User: What chemical problem does this site on the Clostridioides difficile SDR family NAD(P)-dependent oxidoreductase pose for a nanobody?

Reply: A helical face mixes leucine and valine with tyrosine, histidine and lysine, beside hydrophobic strand residues. A binder has to cover the greasy patches while satisfying the polar groups among them. All structures and outcomes here are computed, and none has been checked by experiment.

User: The target, possibly one domain of the enzyme, is: MRKVALVVGGGRSLGEYLSKHLAKVGYNVAIADLNEDNAKKVAEEIKTEFGCKSVGYGCNAIDERQVISTVKAIENDFDRIDLLVYNAGVAVSNKLTDFGY

The starting nanobody is: DVQLQESGGGSVQAGGSLTLSCTASGLTFDIVLMGWYRQAPGKERELIATILIGGITVYKDSVQGRFIITRDNTGDNTKSTVTLQMNRLKPEDTAVYYCNTLSFSDMKETWGQGTRVTVSS

Predicted structure:
Amino acid sequence: MRKVALVVGGGRSLGEYLSKHLAKVGYNVAIADLNEDNAKKVAEEIKTEFGCKSVGYGCNAIDERQVISTVKAIENDFDRIDLLVYNAGVAVSNKLTDFGY
Amino acid sequence: DVQLQESGGGSVQAGGSLTLSCTASGLTFDIVLMGWYRQAPGKERELIATILIGGITVYKDSVQGRFIITRDNTGDNTKSTVTLQMNRLKPEDTAVYYCNTLSFSDMKETWGQGTRVTVSS
């Protein structure tokens, strides 16, 4: 079963690089960004370039309600999150409840 | 700019171990990741191991549990060293191994010259 990474801020800059980097190493990648169009664009590039599952989400990461909604959408689309990346900081989880959601 | 020096390649029998080293010098304080790629004869270069800022490591499945990436944090702002401990080597691990870094300030990747690893049956 392919591991899943969630990259917050993954639609631009370092986050975009890390999203593609994780795809290269063998992850399916969920991409959350305040700019939903950027997240979706990076997800499409990942699918095209690496042939893995990737989905982009619009999410204001400081808005708890949006974060909860986004995590639920990711759960429906991917069934797991194994790695969480934000501002190059990293958390690892085998279960969604490890992040307090 | 960042300059990379790789070392530690060589020949080993299947089941053996090697340690690769990569030292980044120059303006290294904004390096946010260092990684190892490899390229076997006739194949595309593939990313096999990365250490991120914050110390978390990720591995391609084919090397998970056999290879260990570590970073030396001994306090010299002008140099950063990463190692790849390769254990239980297989003939399929024969490749040229490249160190790679990403600098955050300009999003610039830097690549080493490569070090050859040969694993005999």
């Amino acid at each position: 079963m392919r591991k899943v990474a969630l990259v917050v801020g993954g639609g631009r800059s370092l986050g975009e690089y890390l999203s593609k980097h994780l795809a290269k190493v063998g992850y399916n990648v969920a991409i959350a960004d305040l700019n939903e169009d950027n997240a979706k664009k990076v997800a499409e590039e990942i699918k095209t370039e690496f042939g893995c599952k990737s989905v982009g989400y619009g999410c204001n990461a400081i808005d708890e309600r949006q974060v909860i909604s986004t995590v639920k959408a990711i759960e429906n689309d991917f069934d797991r999150i194994d790695l969480l990346v934000y501002n190059a900081g990293v958390a690892v989880s085998n279960k969604l409840t490890d992040f307090g959601y | 700019d960042v300059q990379l020096q790789e070392s530690g390649g060589g020949s080993v029998q299947a089941g053996g171990s090697l340690t690769l080293s990569c030292t980044a010098s120059g303006l290294t304080f904004d390096i946010v990741l260092m990684g190892w790629y490899r390229q076997a004869p006739g194949k595309e270069r593939e990313l096999i191991a990365t250490i991120l800022i914050g110390g978390i490591t990720v591995y391609k499945d084919s090397v998970q549990g056999r290879f260990i990436i570590t970073r030396d944090n001994t306090g010299d702002n002008t140099k950063s060293t990463v190692t790849l401990q390769m254990n239980r080597l297989k003939p399929e691990d024969t490749a040229v191994y490249y160190c790679n870094t990403l600098s955050f300030s300009d999003m610039k990747e830097t690549w080493g010259q490569g070090t050859r690893v040969t694993v005999s049956s």

Numbering runs sequentially along each chain, without an antibody scheme, and the best design so far is the baseline. In the binder's CDR2, I56 rests against target V90. What does I56M do?

Reply: It gives a poorer predicted binder, with no reliable placement on the target. Flexible methionine may hold this spot less well than branched isoleucine. The start remains the baseline.

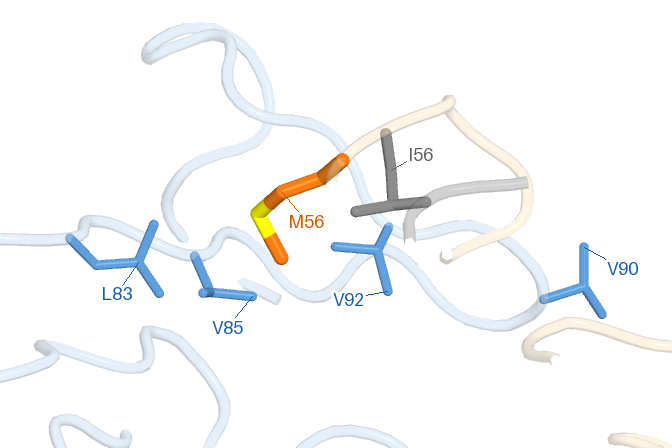
I56M near target L83, V85, V90 and V92, with the old side chain gray, the new one orange and target residues blue. These views use one predicted model apiece and draw its polar contacts as dashes; some don't hold up in repeat predictions, and the text doesn't count them.

User: Binder L33 in CDR1 contacts target Y17 and H21, and L102 in CDR3 contacts Y17. What about L33E with L102G?

Reply: The predicted effect is strongly negative, and the model finds no convincing arrangement. Adding charge and removing a side chain probably strip hydrophobic cover from the helix, though their shares cannot be separated.

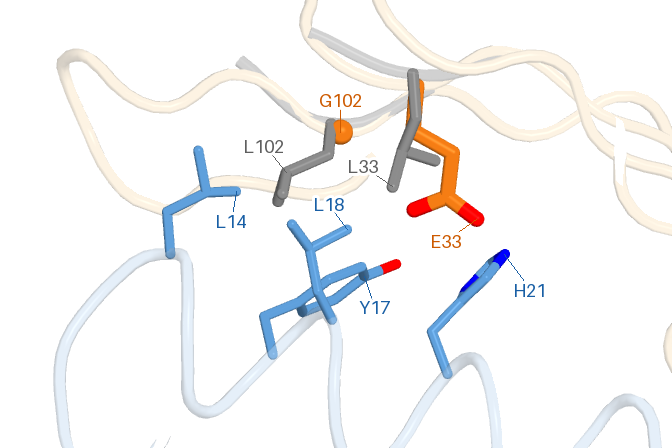
L33E and L102G laid onto the earlier pose, near target L14, Y17, L18 and H21.

User: Binder F104 in CDR3 lies against target L14. And F104Y?

Reply: The calculation favors it, so it becomes the baseline. Tyrosine keeps the L14 contact. Its hydroxyl may suit a partly exposed position, but no new contact explains the gain.

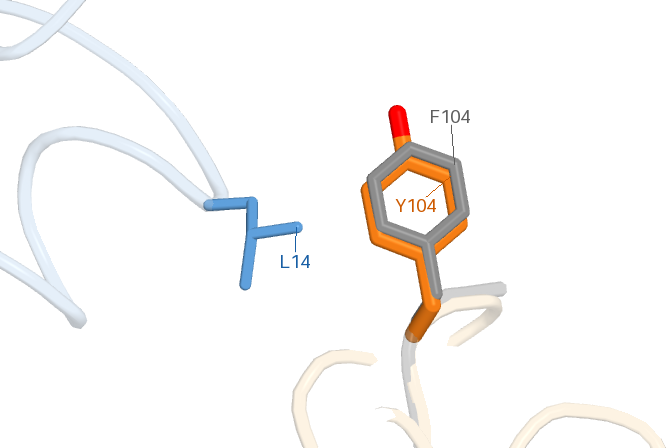
F104Y beside target L14.

User: Binder G54 has no consistent partner, and Y104 meets target L14. How do G54L and Y104F fare together?

Reply: This variant is less likely to bind, by the model. L54 only grazes target Y101, while F104 still meets L14. Undoing the previous gain could account for the result, leaving the role of G54L unclear.

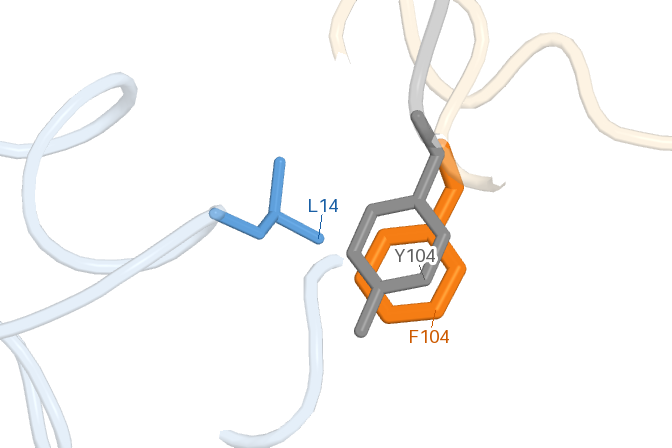
Y104F beside target L14.

User: Binder I53 just brushes target A88. What happens with I53R?

Reply: Predicted binding is essentially unchanged, and the baseline stays. Arginine skims target V90, suggesting a peripheral position where a charge can reach solvent.

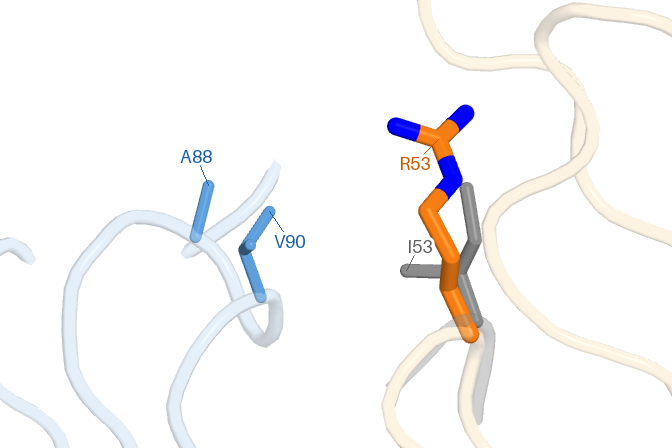
I53R near target A88 and V90.

User: Binder Y59 likewise only brushes target V25. What if I53V is paired with Y59R?

Reply: The pair is predicted to destabilize the complex greatly. V53 has no lasting contact, R59 still grazes V25, and binder Y37 loses its hydrogen bond to target K24. Arginine might be unwelcome near that lysine, but neither mutation is isolated.

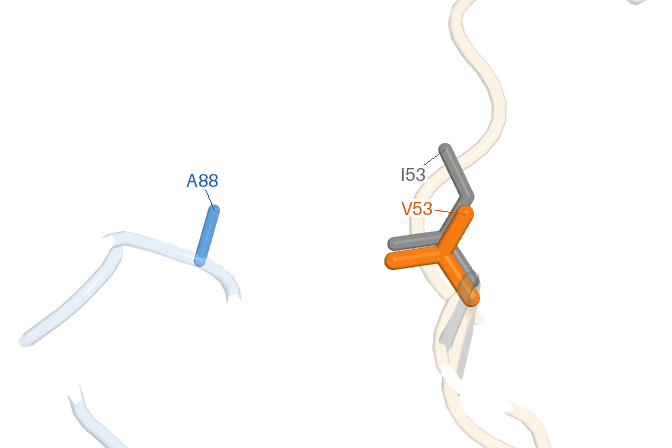
I53V near target A88.

User: Binder L52 sits against target V90, while E109 both touches and hydrogen-bonds to target Y17. What of L52G with E109Y?

Reply: They make a far poorer predicted binder, whose position cannot be trusted. Glycine removes a hydrophobic side chain and tyrosine replaces a hydrogen-bonding carboxylate, so either could be responsible.

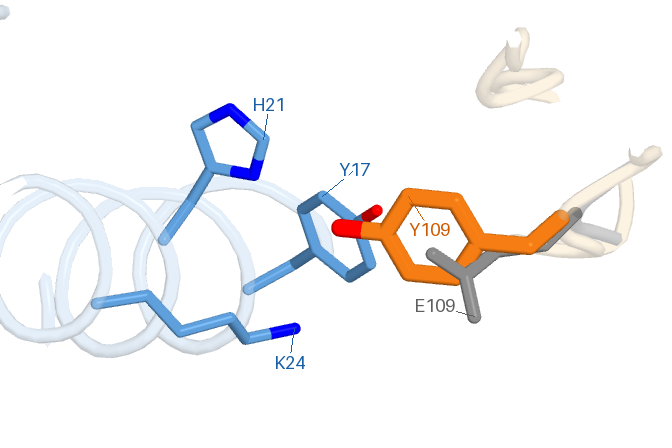
E109Y laid onto the earlier pose, near target Y17, H21 and K24.

User: Binder L102 leans on target Y17. How does L102F compare?

Reply: The calculation finds little difference, so it is not kept. F102 reaches both L14 and Y17, but binder M107 loses Y17, and the changes may cancel.

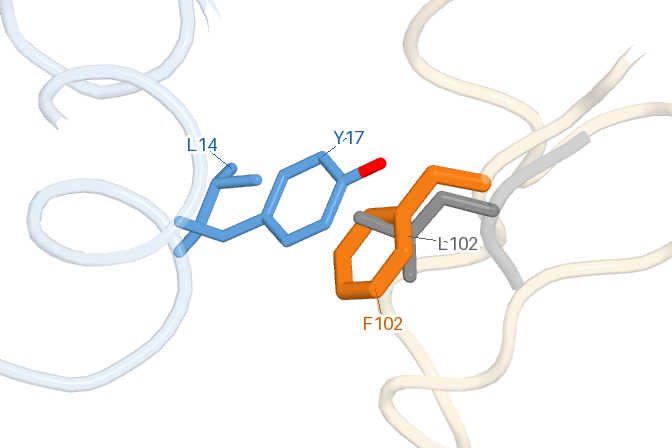
L102F beside target L14 and Y17.

User: And L102F with Y104S, replacing the tyrosine that contacts target L14?

Reply: The predicted effect is positive, and both mutations enter the baseline. The binder shifts: F102 spans L14 and Y17, S104 hardly reaches L14, and M107 again leaves Y17. Since L102F alone is neutral, serine appears to make the difference in this setting, perhaps by letting the loop settle while F102 covers L14.

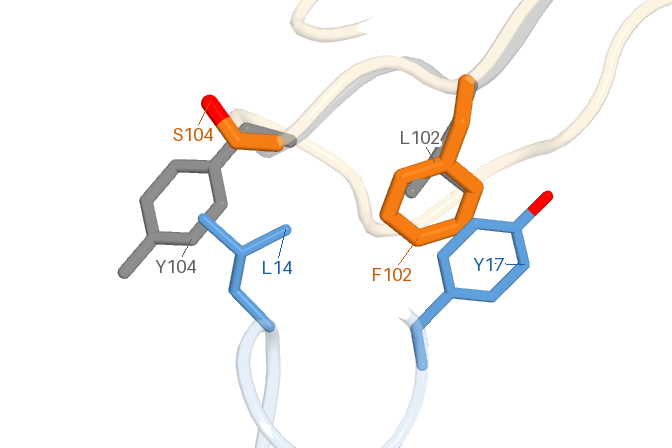
L102F and Y104S beside target L14 and Y17.

User: Binder I53 now grazes target V90, and F102 covers L14 and Y17. What do I53L and F102Y do?

Reply: The calculation disfavors them. The binder moves, L53 has no regular partner, and M107 loses L14, although Y102 retains both contacts. The hydroxyl may fit poorly here, but I53L could contribute.

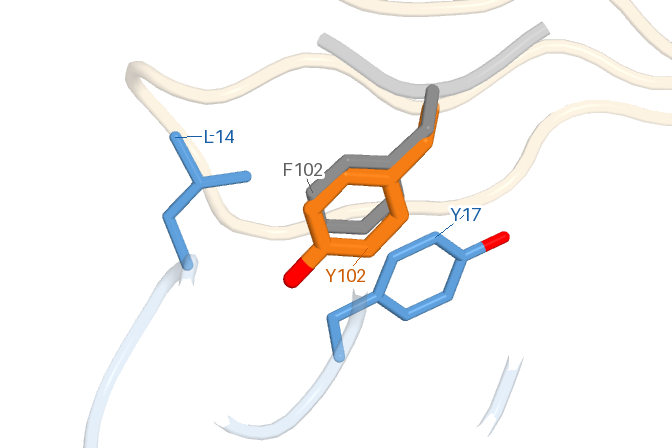
F102Y beside target L14 and Y17.

User: Binder L52 contacts target V90. What about L52F?

Reply: It is predicted to stabilize the complex and is carried forward. F52 lies against target V92 instead, where a broader ring plausibly covers the hydrophobic strand better. The gain comes despite losing the hydrogen bond from binder Y37 to target K24.

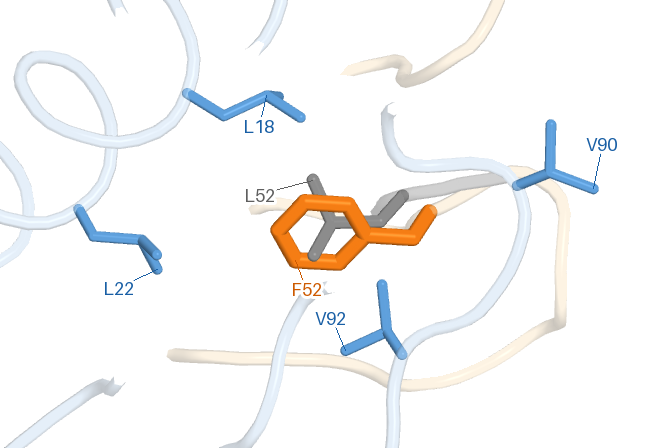
L52F near target L18, L22, V90 and V92.

User: Binder V32 touches target L14, and F102 touches L14 and Y17. What follows from V32L with F102W?

Reply: By the model, binding becomes much less likely. L32 adds target L18 and G89, and W102 keeps both partners, but M107 loses L14. Two larger side chains around the same leucine may crowd each other.

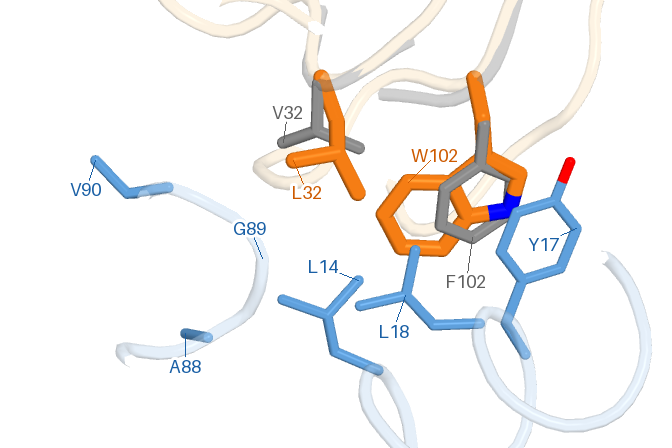
V32L and F102W near target L14, Y17, L18, A88, G89 and V90.

User: Binder V58 nestles against target V25 and Y27. And V58Y?

Reply: The calculation strongly disfavors it and yields no dependable complex. Tyrosine is probably too large for this spot at the helix's end.

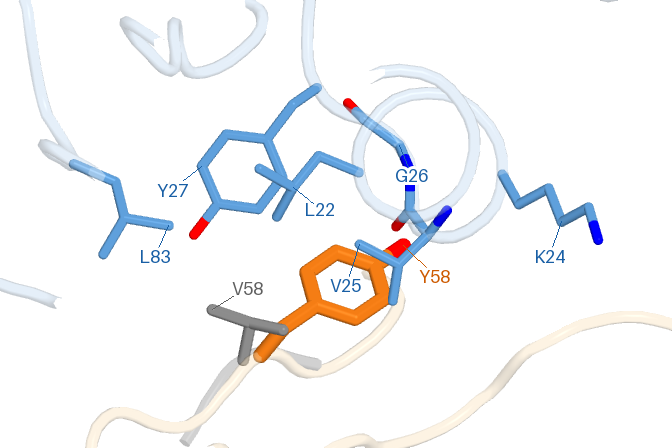
V58Y laid onto the earlier pose, near target L22, K24, V25 and Y27.

User: Binder F102 bridges target L14 and Y17, and E109 hydrogen-bonds to Y17. How does F102L with E109F fare?

Reply: It is a much poorer predicted binder. L102 touches only L14, and F109 merely skims Y17 and H21. Binder M107 regains Y17, but K60 loses target V25. The missing hydrogen bond is a plausible cause, though both mutations loosen contact with Y17.

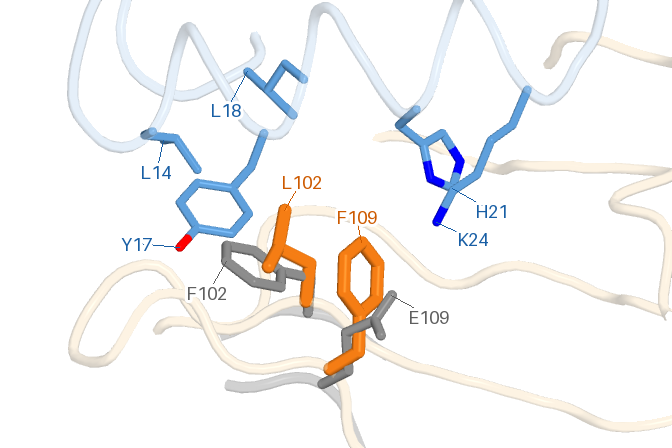
F102L and E109F near target L14, Y17, L18, H21 and K24.

User: In the baseline, binder L33 meets target H21 and I56 meets V92. What about L33V with I56L?

Reply: The predicted effect is negative. V33 adds target Y17 and L56 adds L83, while K60 slips off V25. Altered branching may disturb the overall fit, but the contacts do not show which mutation matters.

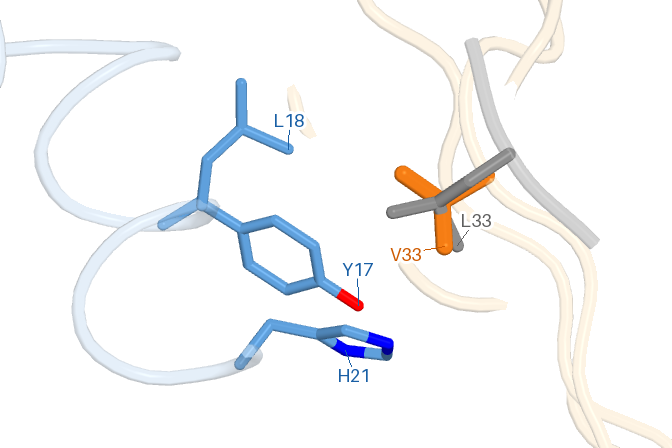
L33V near target Y17, L18 and H21.

User: Binder Y59 makes glancing contact with target V25. What does Y59F change?

Reply: The predicted effect is neutral, and the baseline stands. Phenylalanine grazes V25 too, so the hydroxyl seems dispensable.

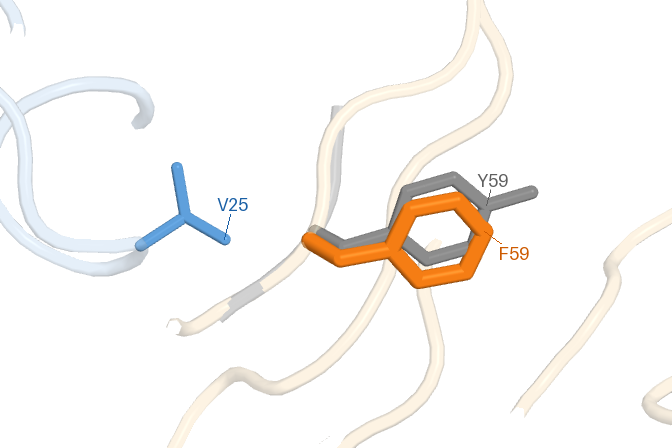
Y59F beside target V25.

User: Binder L33 rests on target H21. What happens with L33Y?

Reply: This variant is less likely to bind, by the model. Y33 hydrogen-bonds to Y17 and H21 and contacts both, plus L18. Binder Q64 gains a hydrogen bond to target K3, but K60 loses V25. The ring may displace the binder enough to outweigh these additions.

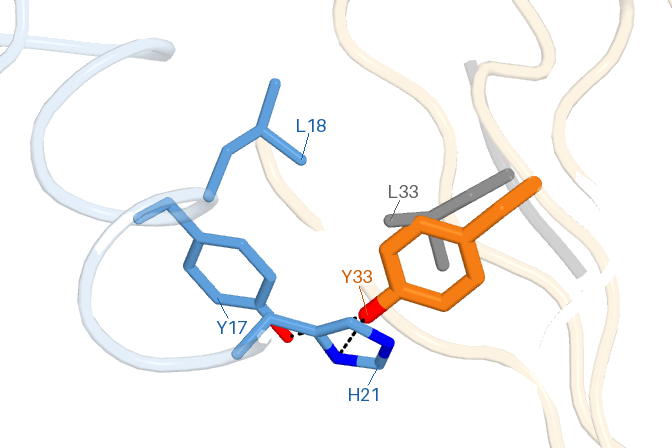
L33Y near target Y17, L18 and H21.

User: Which design comes out best overall?

Reply: The one carrying L52F, L102F and F104S. It is a far better predicted binder than the start, with a confidently modelled interface: DVQLQESGGGSVQAGGSLTLSCTASGLTFDIVLMGWYRQAPGKERELIATIFIGGITVYKDSVQGRFIITRDNTGDNTKSTVTLQMNRLKPEDTAVYYCNTFSSSDMKETWGQGTRVTVSS

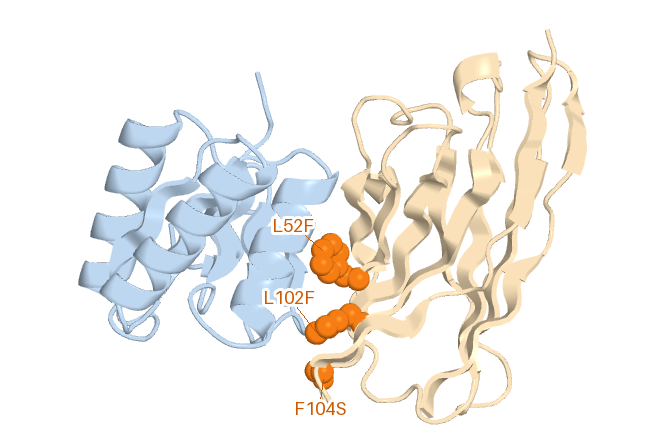
The whole final complex, with the target pale blue, the binder pale orange and side chains differing from the start as orange spheres.

User: What does this target want from a binder?

Reply: The predictions favor fitted hydrophobic cover with a few polar anchors. Binder F52 and I56 cover target V92, and compact V58 meets V25 and Y27. F102 spans target L14 and Y17, with V32 and M107 also on L14, and small, polar S104 is favored alongside it. L33 and L47 cover target H21. Hydrogen bonds run from binder T50 to H21, K60 to the K24 backbone, and E109 to Y17, although T50 and K60 are never varied.

The predictions argue against tyrosine at 33 or 58 and methionine at 56. Glycine at 52 or 102, a larger ring at 102 and aromatics at 109 also look risky, though they appear only in paired mutations. Peripheral positions tolerate I53R or Y59F without benefit, and extra contacts alone do not ensure better predicted binding.